The target is CIC11C00000003294.

Target sequence: MLSTTPYYAVIFTSKLQDLSEEDLLLYAKLSDRMVELAADQDGYLGVDSARNEVGITVSYWRDLESIKEWKTNSEHTMARNQRKLFYKHYNTRIAVVEREYEFGLI

Starting binder sequence: QREGERLYSAELPIPIKDEDGNYVDAEYERVEYYESDQEKLWNKARDVFREAHRAGKNGSEVADAALEALLSLSQSAFAAQ

The predicted pose of the binder on its target:
Amino acid sequence: MLSTTPYYAVIFTSKLQDLSEEDLLLYAKLSDRMVELAADQDGYLGVDSARNEVGITVSYWRDLESIKEWKTNSEHTMARNQRKLFYKHYNTRIAVVEREYEFGLI
Amino acid sequence: QREGERLYSAELPIPIKDEDGNYVDAEYERVEYYESDQEKLWNKARDVFREAHRAGKNGSEVADAALEALLSLSQSAFAAQ
Repeated sequence: MLSTTPYYAVIFTSKLQDLSEEDLLLYAKLSDRMVELAADQDGYLGVDSARNEVGITVSYWRDLESIKEWKTNSEHTMARNQRKLFYKHYNTRIAVVEREYEFGLI
Repeated sequence: QREGERLYSAELPIPIKDEDGNYVDAEYERVEYYESDQEKLWNKARDVFREAHRAGKNGSEVADAALEALLSLSQSAFAAQ
């Protein structure tokens, strides 16, 4: 199912601190909550995520206004100080998705 | 009351253990705090989570309560910015 283009992608790239097993679990729980909150936002279109050494999360949005509202709300969920507990580096990029091609079911 | 600082509120878990150290329940303490104290409370709730998680099934309800407190305290910090 293709979204109507153009739409926007927010690309969040990160590297974690050297976290204990407990802090990794906590990070996973907080991250799951962030995805749940994003899915309830007006303009949310979807998310893809993967992590090895580098974590990459790409969320998809109808327009820039929806991204702005999400940025405000996500700062409600994980404060800047707490992000520094979990991440030694992170970066956000916003891009326009002009075309999409898909193969496979679901 | 500190001048110029917003006052927030959160519910923090208080683990209840039996004589053998097993978790049997959790109470909730409603606390009021200033923004500058938020990190201390967050770290306390994180310590509760760590200990309860190490206890496995025995601590799972307490660990869940601590997680909810951590999420609540995080939201308060965002509101202050």

None of these binders has been made or assayed, so every structure and binding effect described here is a prediction.

The first candidate combines L70E and F78E and is predicted to be damaging. Both mutations replace a hydrophobic side chain on the binder's second helix with a carboxylate. Neither this candidate nor the starting design docks convincingly, so contacts cannot explain the loss, and the start remains the baseline.

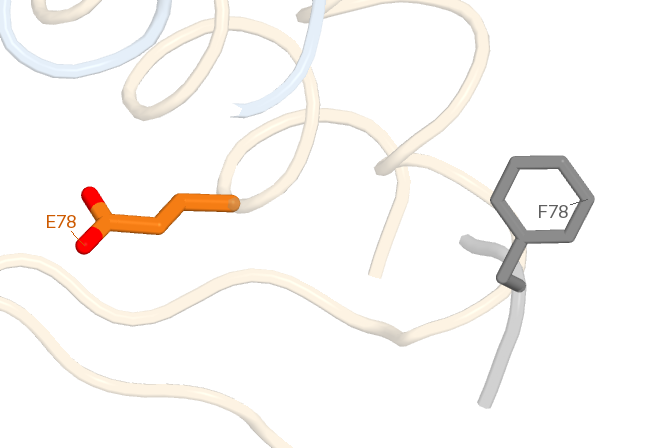
F78E, with the old binder laid onto the new pose, the old side chain gray and the new one orange, and no target residue (otherwise blue) near enough to draw. Dashes in these pictures mark polar contacts in a single prediction; the text goes by what most predictions agree on, which may be fewer bonds.

Pairing F49I in the first helix with Q75I in the second is also predicted to be damaging. An aromatic ring and a polar amide each give way to a branched aliphatic group, but the binder still has no well-defined position on the target, leaving no contacts to interpret.

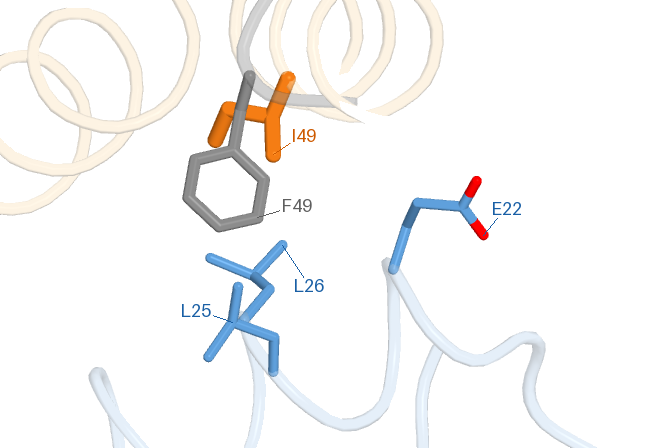
F49I, shown with target Glu22, Leu25 and Leu26.

Q75F is predicted to be highly advantageous. With Gln75 the binding mode was undefined; now Phe75 settles against target Leu30, Arg33, Met34, Leu37 and Thr77. The leucines and methionine offer a hydrophobic bed, which the arginine's aliphatic stem and the threonine's methyl can extend. A large, flat ring probably anchors the second helix here as a polar amide could not. This candidate becomes the baseline.

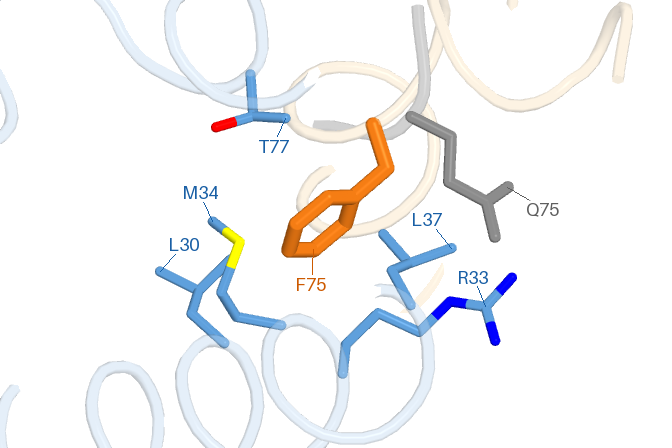
Q75F among target Leu30, Arg33, Met34, Leu37 and Thr77, with the old binder laid onto the new pose.

For R46E, in the first helix, the predicted effect is severely damaging. The binder's Arg46 rests against target Leu85, whereas Glu46 gives up that contact and brings a negative charge close to target Asp23. Repulsion between the carboxylates, along with the lost packing, is the likely cause.

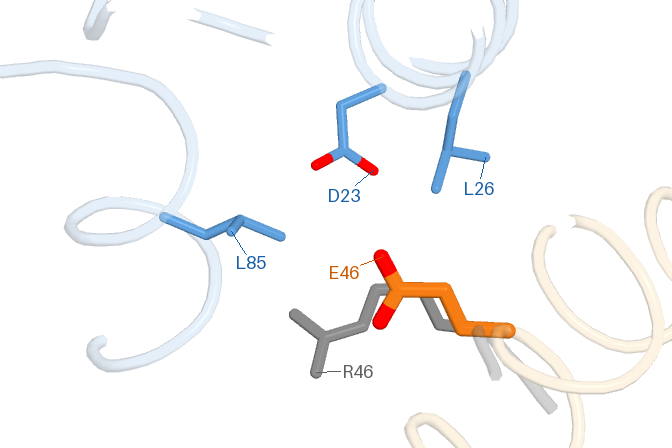
R46E, shown with target Asp23, Leu26 and Leu85.

A candidate carrying L67D, S74T and F75S, all in the second helix, is predicted to be very damaging. In the baseline, Leu67 lies along target Lys29, Ser74 grazes target Leu30 and the loop from His76 to Met78, and Phe75 covers its hydrophobic patch. The mutant no longer docks reliably. Shrinking the ring to a small hydroxyl side chain is the obvious suspect, though the mutations cannot be separated here.

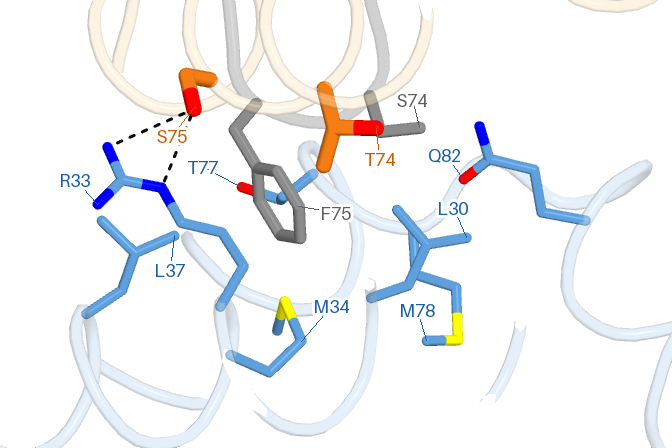
F75S and S74T, with target residues including Leu30, Arg33, Met34, Leu37 and Thr77.

Together, D25R and H53R are predicted to be advantageous. Position 25, on the binder's second strand, has no persistent target contact with either side chain. In the first helix, His53 meets only target Glu22, while the longer Arg53 reaches target Leu25 as well. That extra packing could explain the gain, as could a more positive binder facing the target's acidic Glu21, Glu22 and Asp23. Neither mutation is tested alone, and both enter the baseline.

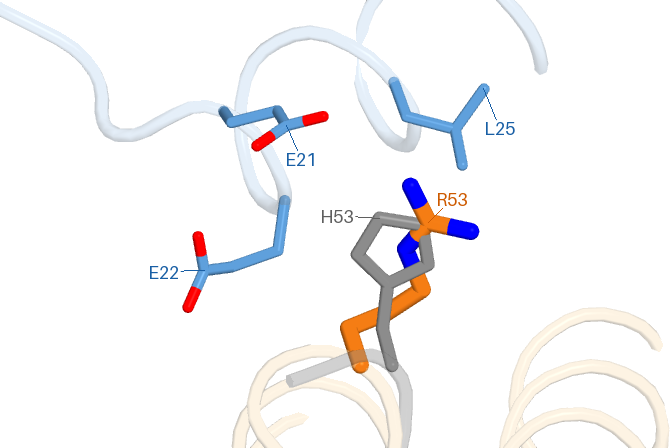
H53R, shown with target Glu21, Glu22 and Leu25.

On its own, S74T is predicted to be tolerated, with no real change. The binder's Ser74 only brushes target Leu30, His76, Thr77 and Met78, and threonine, with its added methyl, sits more firmly against Leu30. There is evidently room for the methyl, but it brings no clear benefit, and the baseline keeps serine.

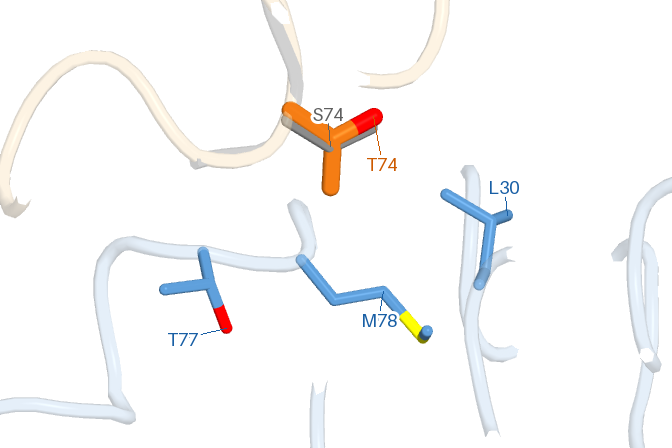
S74T beside target Leu30, Thr77 and Met78.

The predictions make L70V with F75L severely damaging. In the baseline's second helix, Leu70 meets target Leu26 and Phe75 spans the patch around target Met34; with the smaller side chains, the binding mode becomes uncertain. Both replacements are still hydrophobic, which suggests that size and shape matter at one or both sites. Valine's weaker preference for helices may also contribute.

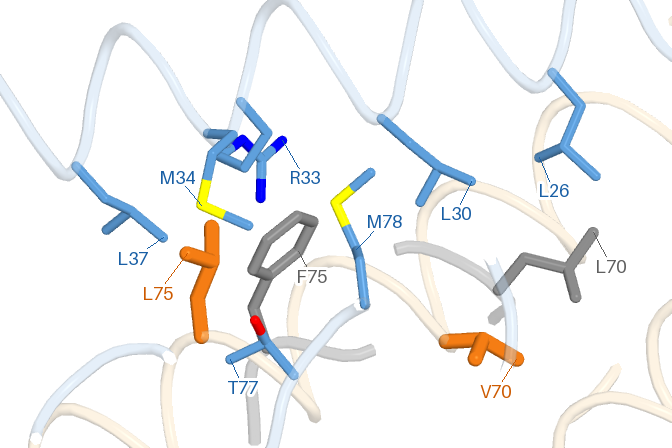
F75L and L70V, with the variant laid onto the earlier pose, near target residues including Leu26, Leu30, Met34 and Leu37.

E39T, in the first helix, is predicted to be tolerated and essentially neutral. The binder's Glu39 makes only glancing contact with target Asn81, and Thr39 forms a hydrogen bond to it. Meanwhile, the bond from binder Glu35 to target His76 disappears. The two changes may simply cancel, and the mutation is not carried forward.

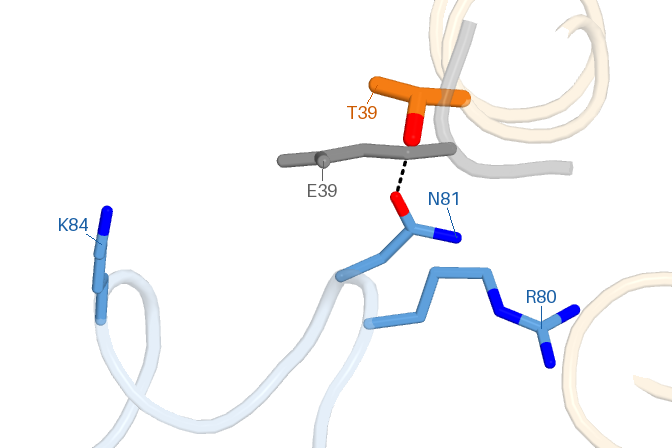
E39T, shown with target Arg80, Asn81 and Lys84.

Combining E35Q, R46W and R50H is predicted to be strongly damaging. On the baseline's first helix, Glu35 hydrogen-bonds to target His76, Arg46 leans on target Leu85, and Arg50 forms a salt bridge with target Asp23. No dependable complex emerges for the mutant. Histidine is shorter than arginine and mostly uncharged, so it is a poor partner for that aspartate, and removing both arginines probably weakens the match to the target's acidic stretch. The individual contributions remain unknown.

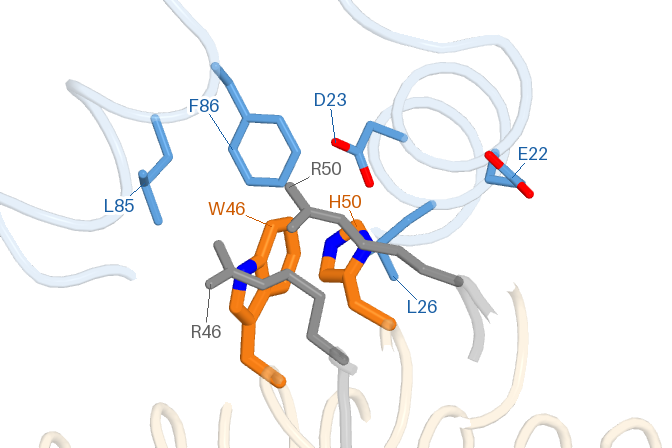
R46W and R50H, with target Glu22, Asp23, Leu26, Leu85 and Phe86.

With E29N and W42L, the predicted effect is very damaging. The binder's Glu29, on the second strand, has no lasting contact with the target, but Trp42 in the first helix bridges target Leu26 and Leu85. The mutant cannot be placed with any certainty. Leucine probably lacks the indole's reach across this hydrophobic surface, although an effect of Asn29 on the binder's own fold cannot be excluded.

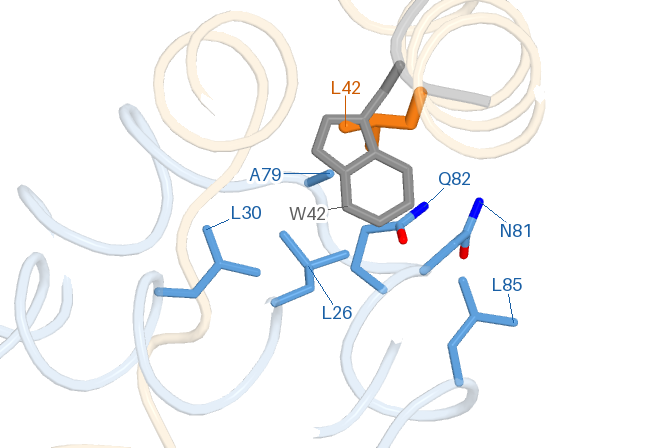
W42L, with target residues including Leu26, Leu30, Gln82 and Leu85.

W42E and L71D together are predicted to be severely damaging. The baseline sets Trp42 against target Leu26 and Leu85, and Leu71, in the second helix, against target Lys29, Leu30 and Arg33. With the two acids, the docked arrangement is lost. An aspartate might seem suited to lysine and arginine neighbors, but Leu71 probably uses their aliphatic stems as a hydrophobic surface. Burying a carboxylate against the target's leucines would be costly at either position.

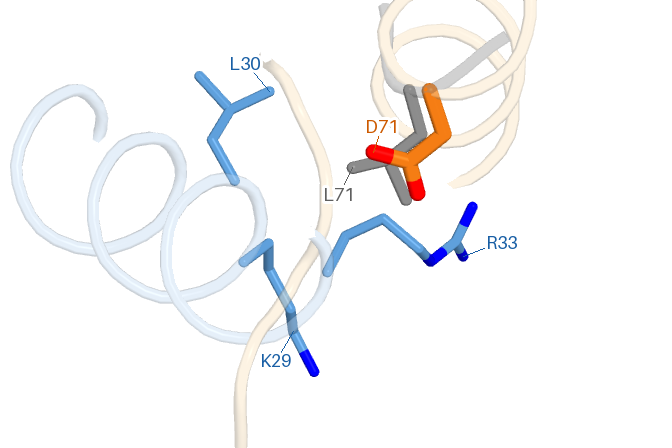
L71D near target Lys29, Leu30 and Arg33, with the variant laid onto the earlier pose.

The combination of I14V, S74T and A80S is predicted to be advantageous. Binder positions 14, on the first strand, and 80, in a loop, make no consistent target contact before or after. Thr74 turns serine's light touch into packing against target Leu30 and Thr77, while binder Phe78 loses its contact with that threonine. Since S74T alone was neutral, the other mutations may help indirectly, perhaps by adjusting the binder's fold, but the contacts do not settle this. All three join the baseline.

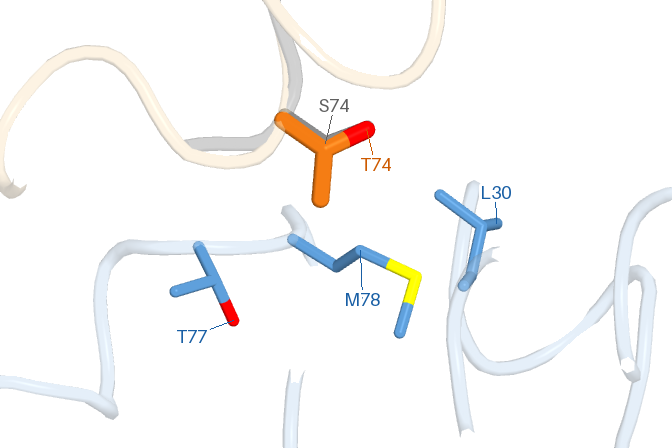
S74T, shown with target Leu30, Thr77 and Met78.

A strongly damaging result is predicted for E35L, F49A and F75M together. In this baseline, Glu35 only skims target His76, but Phe49 lies across target Glu22, Leu25 and Leu26, and Phe75 holds the patch around target Met34. The mutant has no clear binding mode. Losing an aromatic ring from each helix is the likeliest reason: alanine leaves most of the space empty, and flexible methionine lacks the flat face.

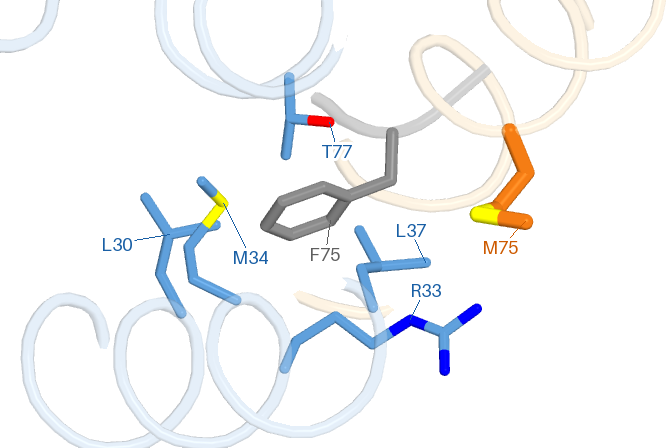
F75M among target Leu30, Arg33, Met34, Leu37 and Thr77.

L70M, in the second helix, is predicted to be very damaging. Met70 still touches target Leu26, as Leu70 does, but elsewhere binder Phe78 regains contact with target Thr77 and binder Gln38 loses its hydrogen bond to target Gln82. The longer, unbranched side chain may shift how the helices sit, though these modest changes do not fully explain so large a loss.

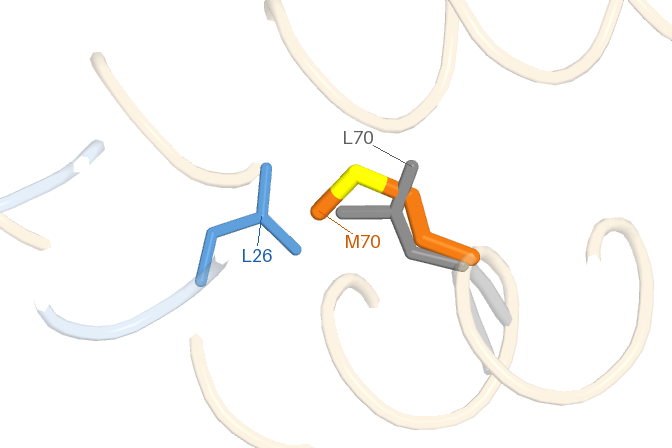
L70M beside target Leu26.

The candidate with E35R, R46K and T74E is predicted to be severely damaging. The baseline's Glu35 has only marginal contact with target His76, as does Arg46 with target Leu26 and Leu85, while Thr74 nestles against target Leu30 and Thr77. The mutant fails to dock convincingly. A long, charged glutamate looks ill suited to a site that accepts serine and threonine, but the first-helix mutations may share the blame.

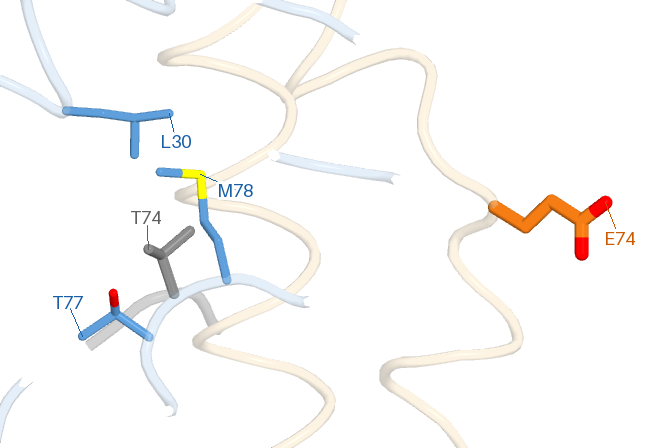
T74E near target Leu30, Thr77 and Met78, with the variant laid onto the earlier pose.

The best design overall carries I14V, D25R, H53R, S74T, Q75F and A80S. It is predicted to bind far better than the start, with a well-defined interface.

Final binder sequence: QREGERLYSAELPVPIKDEDGNYVRAEYERVEYYESDQEKLWNKARDVFREARRAGKNGSEVADAALEALLSLTFSAFASQ

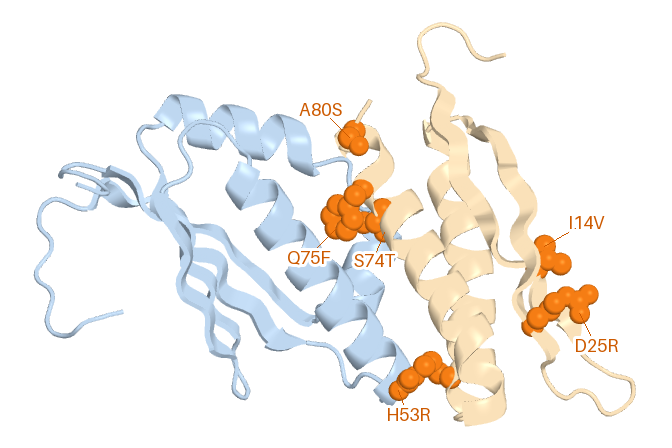
The whole final complex, with the target pale blue, the binder pale orange and the side chains that differ from the start as orange spheres.

On this target, the predictions favor a hydrophobic core presented by two binder helices. The clearest requirement is a large aromatic at position 75, against target Leu30, Arg33, Met34, Leu37 and Thr77. Along the same helix, they favor leucine specifically at 70, facing target Leu26, and a small, uncharged residue at 74. Binder Leu67 covers target Lys29, Leu71 covers target Leu30 and Arg33, and Phe78 meets target Leu37, Trp70, Asn73 and Ser74. The first helix contributes Trp42, against target Leu26, Gln82, Leu85 and Phe86, and Phe49, against target Glu22, Leu25 and Leu26. These last five binder residues appear worth keeping, though each was mutated only in combination.

At the edge of that core, the predictions favor positive charge toward the target's acidic stretch. Binder Arg50 pairs with target Asp23, Arg54 pairs with target Glu22, and Arg53 lies along target Glu22 and Leu25. Polar residues suit positions 38 and 39, which hydrogen-bond to target Gln82 and Asn81 respectively, with either glutamate or threonine accepted at 39. The predictions argue against an acid at binder position 46, charges within the hydrophobic core and smaller replacements for its aromatic rings, and at position 70 even a swap as mild as methionine is disfavored.